Designing a minibinder against a Capnocytophaga DUF3575 protein

A lone histidine stands at one end of a largely hydrophobic stretch of strands on the target, a DUF3575 domain-containing protein from Capnocytophaga. A 65-residue minibinder lays two helices across this site. All structures and binding outcomes here are computational estimates, and none has been measured.

Target sequence: MNKVYLLFLFSLFTFISQAQALKNNFVIGAQLPFLYNNDREKPDNNSSSSVSLSFRPRVNVYIQADRYDAEKYGRLSKFSTRIDYTFLQTQQNDDYDRYNHIHQVSFLYILGGMHKTNGLQVGIGPNINFGDAQGVNARLFLGGYGEWKRFIGSVDINFYIPNAKRKEGIPSDNYKYGHIAIGVGYRL

Starting binder: SDGEIMTDAEILREMLALAIDIRRVILTVDDDEELDREWDRVSREFGELQERIIRSAIAAERARQ

Backbone model:
Amino acid sequence: MNKVYLLFLFSLFTFISQAQALKNNFVIGAQLPFLYNNDREKPDNNSSSSVSLSFRPRVNVYIQADRYDAEKYGRLSKFSTRIDYTFLQTQQNDDYDRYNHIHQVSFLYILGGMHKTNGLQVGIGPNINFGDAQGVNARLFLGGYGEWKRFIGSVDINFYIPNAKRKEGIPSDNYKYGHIAIGVGYRL
Amino acid sequence: SDGEIMTDAEILREMLALAIDIRRVILTVDDDEELDREWDRVSREFGELQERIIRSAIAAERARQ
Repeated sequence: MNKVYLLFLFSLFTFISQAQALKNNFVIGAQLPFLYNNDREKPDNNSSSSVSLSFRPRVNVYIQADRYDAEKYGRLSKFSTRIDYTFLQTQQNDDYDRYNHIHQVSFLYILGGMHKTNGLQVGIGPNINFGDAQGVNARLFLGGYGEWKRFIGSVDINFYIPNAKRKEGIPSDNYKYGHIAIGVGYRL
Repeated sequence: SDGEIMTDAEILREMLALAIDIRRVILTVDDDEELDREWDRVSREFGELQERIIRSAIAAERARQ
């Protein structure tokens, strides 16, 4: 318990410290999470070959502080910190119509770089789970990104070590090991 | 054993190796044609690692069931 509180405070302090050192290199953005394990479809008597996908409420929003530590041919190398919030509605394993609601706050340290229009980035940091999940785990992500004017597009995979536990009495669900995130950011 | 499932240590090691390689290519390769080739290589290895991690997560869940 005390270690989780200290980790949270340390991560927040690091983000604030880096933000104070940066000149107008803040990004805000939003992403859509897609789970590795799809929702199961309820069997019906009219399974005539069509598959309808229902979107579940899932969103990520983030604030990022970029530091470019080598400006060879523009913005080729970066070190960033990110604070994000993720909300996921997940399908319970034993009930097609019951859902869990998982909230996450992550603090990420990101190394990346861009050549021409294509960037690659790798991130790691603590992730705190709320709602139907609990505990602190490590979030890792690998992503491709591109920047055009002030807009930043990204496709990231996210992985968690270990999987977050659910709270007592909360059934298991289809959110295991992480998600893919597709997003758009805006450089302030 | 199941070759699709990566351990936590393997995932971290591969991610670190890619992060270092990304920075090395950007910071040390000066020739434009060499930079294009090296960036293409790093991008491919990056995508391959992404695929391995996703398949590892799926395989790990399948094995747990």

Each variant mutates the reference, meaning the best binder so far.

Binder Val29 has no steady contact, Leu35 touches target His115, and Asp36 hydrogen-bonds to His115 and pairs with target Lys116. How does p.Val29Phe/p.Leu35Met/p.Asp36Asn affect the thermodynamic favourability of binding? It is predicted to be about unchanged, so the reference stays. Asn36 keeps only the hydrogen bond, while Phe29's backbone and Met35 reach target Arg75, perhaps offsetting the lost salt bridge.

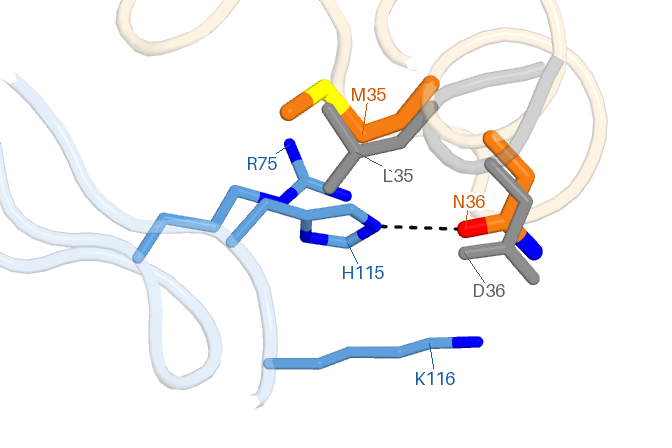
Mutations p.Leu35Met/p.Asp36Asn, with old side chains gray, new ones orange, and target Arg75, His115 and Lys116 blue. Only one of the repeated predictions is pictured each time, with dashes for its possible hydrogen bonds; the discussion ignores those that don't recur across predictions.

Binder Ile54 rests against target Tyr36 and Ile157. Does p.Ile54Phe help or hurt? It hurts predicted binding greatly. Phe54 retains only Tyr36, and binder Ile26 loses target Leu76, suggesting that the ring fits poorly and unsettles distant packing.

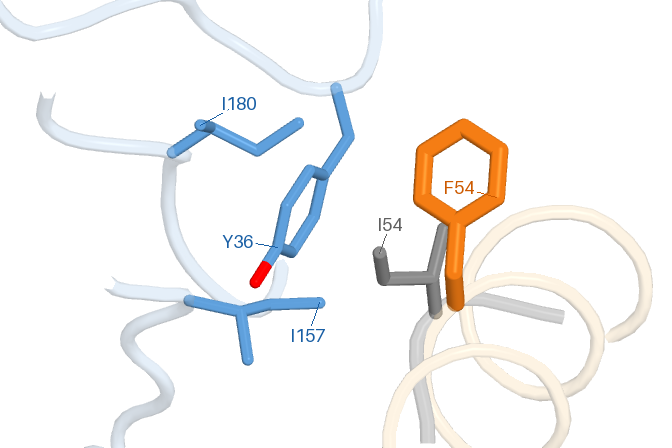
Mutation p.Ile54Phe beside target Tyr36, Ile157 and Ile180.

Binder Ala19 touches target Val122, Ile26 covers target Leu76, Ser77 and Gly113, and Glu61 meets target Tyr177. How does p.Ala19Ile/p.Ile26Trp/p.Glu61Trp fare against the reference? It fares far worse in prediction and cannot be placed reliably. Added bulk may crowd the interface, though no single mutation can be blamed.

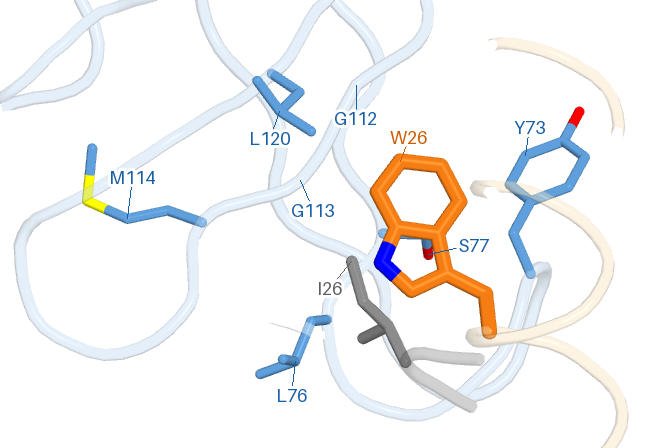
Mutation p.Ile26Trp near target Leu76, Ser77 and Gly113.

Binder Ile22 and Trp39 share target Leu120, Trp39 also covers target Gly113 through His115, and Gln50 touches target Leu142 and Ile157, hydrogen-bonding to the former's backbone. Does p.Ile22Lys/p.Trp39Tyr/p.Gln50Ile favour or disfavour binding? It strongly disfavours modelled binding, leaving no dependable arrangement. A buried charge, a smaller ring and a lost hydrogen bond could each contribute.

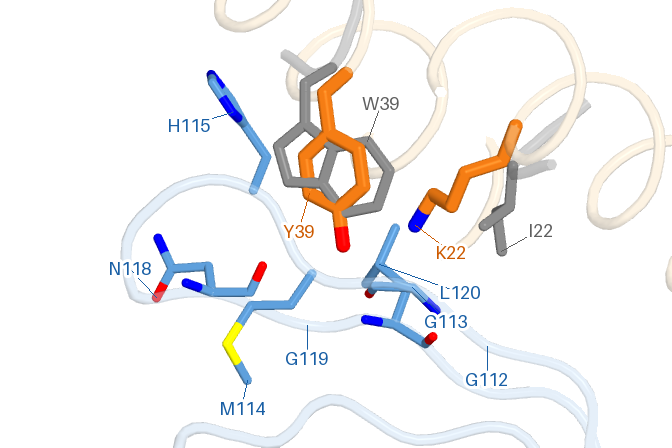
Mutations p.Ile22Lys/p.Trp39Tyr laid onto the earlier pose, near target Gly113, Met114, His115 and Leu120.

Binder Asp36 engages target His115 and Lys116. Does p.Asp36Trp disrupt association? Yes, severely, according to the prediction, and the binder's position becomes uncertain. A large, uncharged indole probably suits this polar spot poorly.

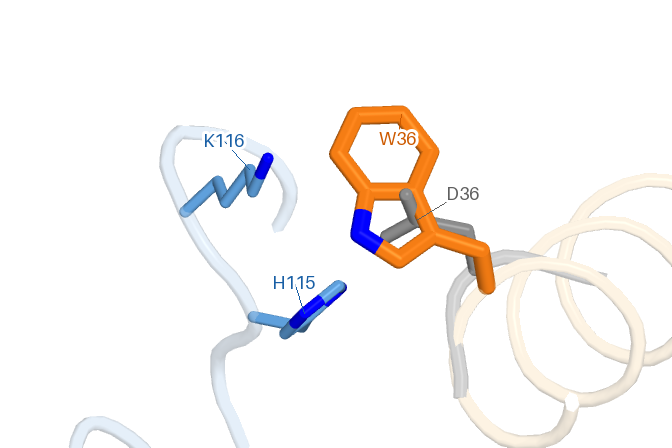
Mutation p.Asp36Trp beside target His115 and Lys116.

Binder Glu48 makes no lasting target contact. How does p.Glu48Asp affect the favourability of binding? Computed favourability goes up, and this variant becomes the reference. The shorter Asp48 also lacks a steady partner, so contacts do not explain the gain.

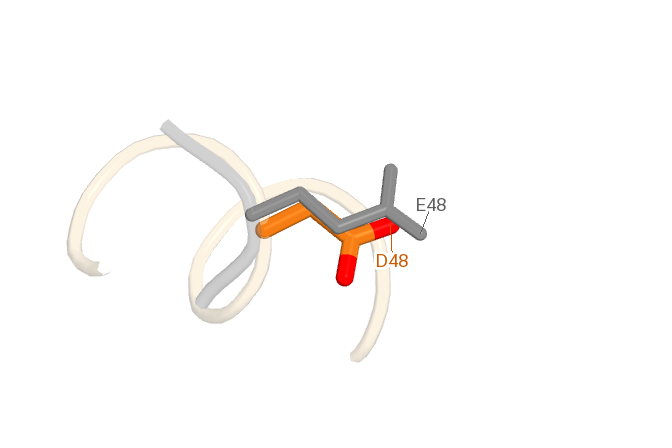
Mutation p.Glu48Asp, with no target residue close enough to draw.

Binder Asp36 still bonds to target His115 and Lys116. Does p.Asp36Gln help or hurt? It hurts predicted binding. Gln36 keeps the His115 hydrogen bond but loses the salt bridge. Asparagine did likewise without a net penalty, perhaps because it is shorter or because its companion mutations compensated.

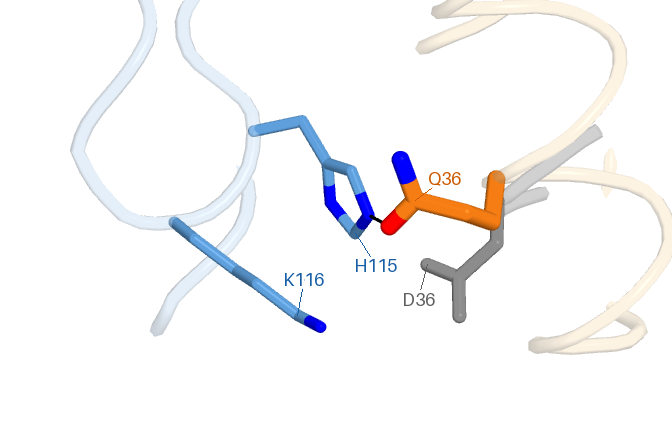
Mutation p.Asp36Gln beside target His115 and Lys116.

With binder Ile54 against target Tyr36 and Ile157, how does p.Ile54Tyr fare? It is predicted to fare worse. Tyr54 keeps only Tyr36, although binder Ile58 now reaches Tyr36 and binder Arg64 touches target Lys176. Both aromatic replacements lose Ile157, suggesting that a branched aliphatic chain fits better.

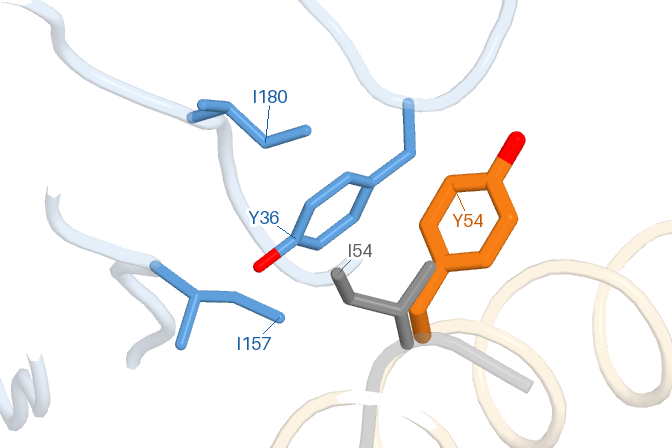
Mutation p.Ile54Tyr beside target Tyr36, Ile157 and Ile180.

Binder Leu18 grazes target Leu142, and Gly47 has no steady partner. Binder Arg23 forms a salt bridge with target Asp69, hydrogen-bonds to Ser77 and touches Leu111. Does p.Leu18Val/p.Arg23Ala/p.Gly47Phe favour or disfavour binding? It favours modelled binding and joins p.Glu48Asp in the reference. Val18 settles against Leu142, Ala23 only brushes target Leu111 and Val122, and Phe47 finds no steady partner. The binder shifts: its Asp8 and Leu12 gain target Phe159 and its Met15 gains target Ile157, each giving up an earlier contact. Smaller side chains may let the first helix reseat, but no mutation's share is isolated.

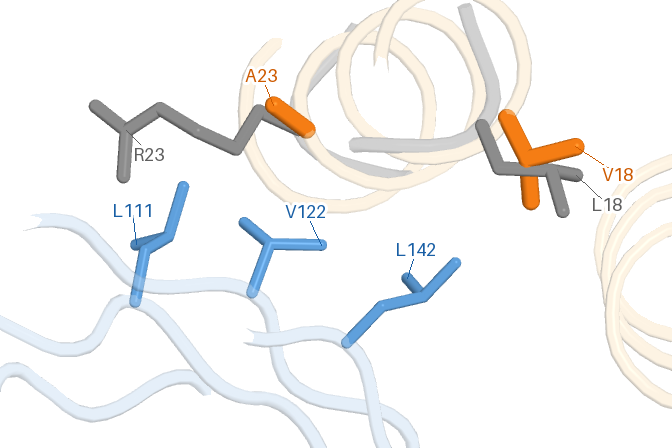
Mutations p.Leu18Val/p.Arg23Ala near target Leu111, Val122 and Leu142, with the old binder laid onto the new pose.

Binder Glu4 sits in a loop without a regular target contact. Does p.Glu4Gly disrupt association? No, predicted association is essentially unaffected, and the reference stays. Gly4 is equally unengaged. Binder Asp30 loses its salt bridge to target Arg75, apparently at little cost.

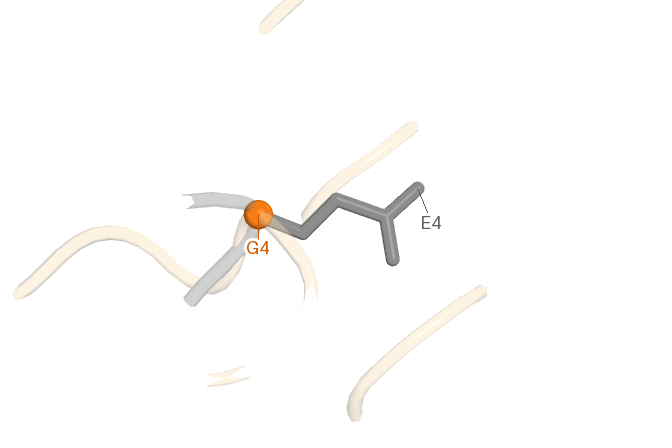
Mutation p.Glu4Gly, with no target residue close enough to draw.

Binder Thr28, on the first helix, has no steady target partner. How does p.Thr28Glu affect the favourability of binding? Computed favourability holds about level, so the mutation is not kept. Glu28 stays free. Elsewhere, binder Asp36 regains its salt bridge to target Lys116 and binder Val42 meets target Leu120, possibly balancing binder Asp30's lost pairing with target Arg75.

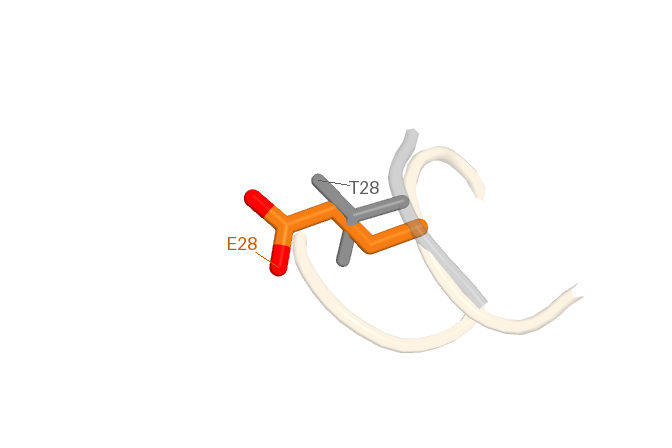
Mutation p.Thr28Glu, with no target residue close enough to draw.

Binder loop residue Asp30 touches target Tyr73 and forms salt bridges with target Lys72 and Arg75. Does p.Asp30Lys help or hurt? Neither, by prediction, and the reference stands. Lys30 makes a backbone hydrogen bond to Arg75 as binder Val29 loses one. Binder Asp32 trades Tyr73 for a salt bridge with Arg75, and binder Ala57's backbone bonds to target Asn38, which may cushion the charge reversal.

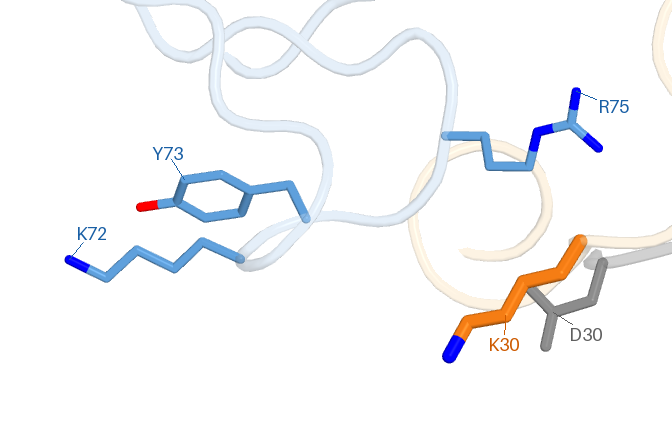
Mutation p.Asp30Lys beside target Lys72, Tyr73 and Arg75.

Binder Met6 skims target Asn38, Val18 contacts target Leu142, and Ile26 covers target Leu111 through Gly113 while its backbone bonds to Arg75. How does p.Met6Asn/p.Val18Ser/p.Ile26Tyr fare? It is predicted to fare far worse, with no trustworthy placement. Serine may weaken hydrophobic packing and tyrosine may crowd the strand, but their effects cannot be separated.

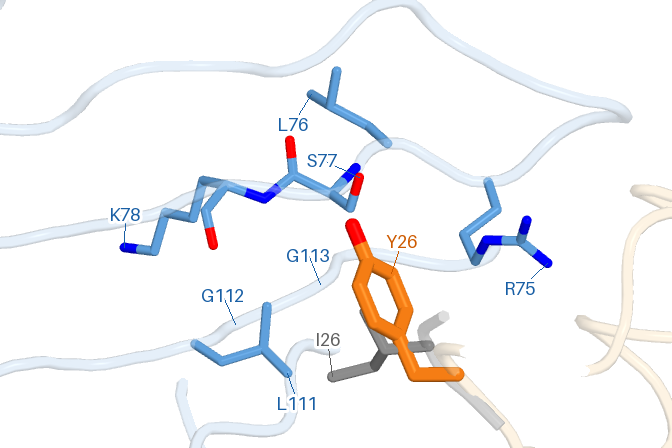
Mutation p.Ile26Tyr laid onto the earlier pose, near target Arg75, Leu111, Gly112 and Gly113.

Binder Asp8 touches target Phe159 and Lys176, near the like-charged Asp39. Binder Ile11 meets target Tyr36 and Phe159, and Phe46 covers target Leu120, Leu142, Gly143, Gly144 and Ile157. Does p.Asp8Asn/p.Ile11Val/p.Phe46Asp favour or disfavour binding? It heavily disfavours computed binding, and no convincing complex emerges. Charge on the hydrophobic patch is a likely cause, though the milder mutations may contribute.

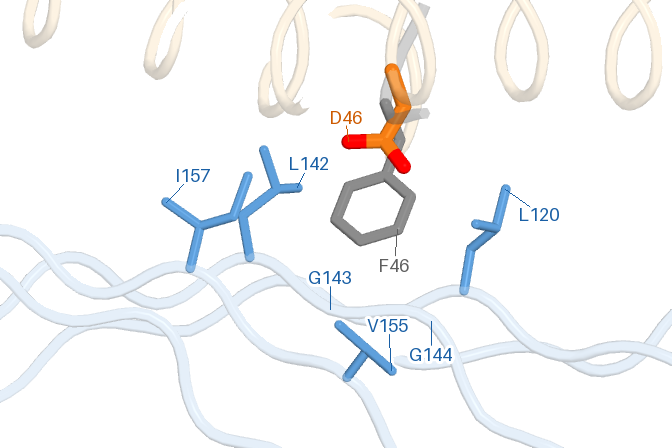
Mutation p.Phe46Asp laid onto the earlier pose, near target Leu120, Leu142, Gly143, Gly144 and Ile157.

Binder Phe46 occupies that same patch, Ile22 touches target Leu120 and Val122, and Val29's backbone bonds to target Arg75. Does p.Ile22Met/p.Val29Met/p.Phe46Lys disrupt association? Yes, predicted association is badly disrupted, with no reliable docking. Either charge at binder position 46 accompanies a large loss, suggesting a need for hydrophobic cover, although neither is tested alone.

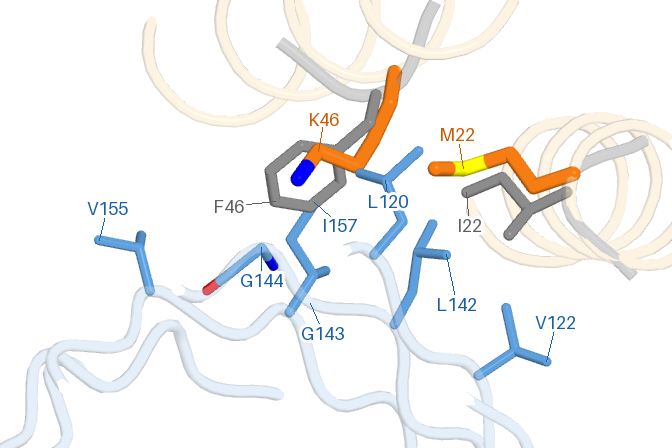
Mutations p.Ile22Met/p.Phe46Lys laid onto the earlier pose, near target Leu120, Val122, Leu142 and Ile157.

The best design carries p.Leu18Val/p.Arg23Ala/p.Gly47Phe/p.Glu48Asp. It is predicted to bind far better than the start, with a confidently modelled interface.

Final binder: SDGEIMTDAEILREMLAVAIDIARVILTVDDDEELDREWDRVSREFFDLQERIIRSAIAAERARQ

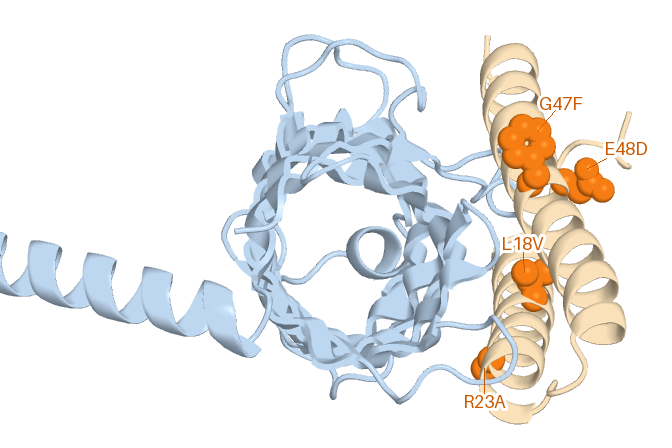
The final complex, with the target pale blue, the binder pale orange and side chains that differ from the start as orange spheres.

The predictions favour a hydrophobic binder face across the target's strands. The binder's aromatic Trp39 and Phe46 lie over target glycines and neighbouring leucines, where missing side chains plausibly leave room for rings. Binder Ile11, Leu12, Met15, Val18, Ile22, Ile26, Ile53 and Ile54 supply aliphatic packing, and a short polar residue, such as aspartate, at binder position 36 suits target His115 and Lys116. Small residues at binder positions 18 and 23 are favoured as a set with Phe47, and Asp48 helps for reasons unexplained, while positions 4, 28 and 30 tolerate the changes tried. The predictions discourage aromatics at 54 and longer side chains at 36. On the weaker evidence of combined mutations, they also discourage large rings at 26 and charges at 22 or 46.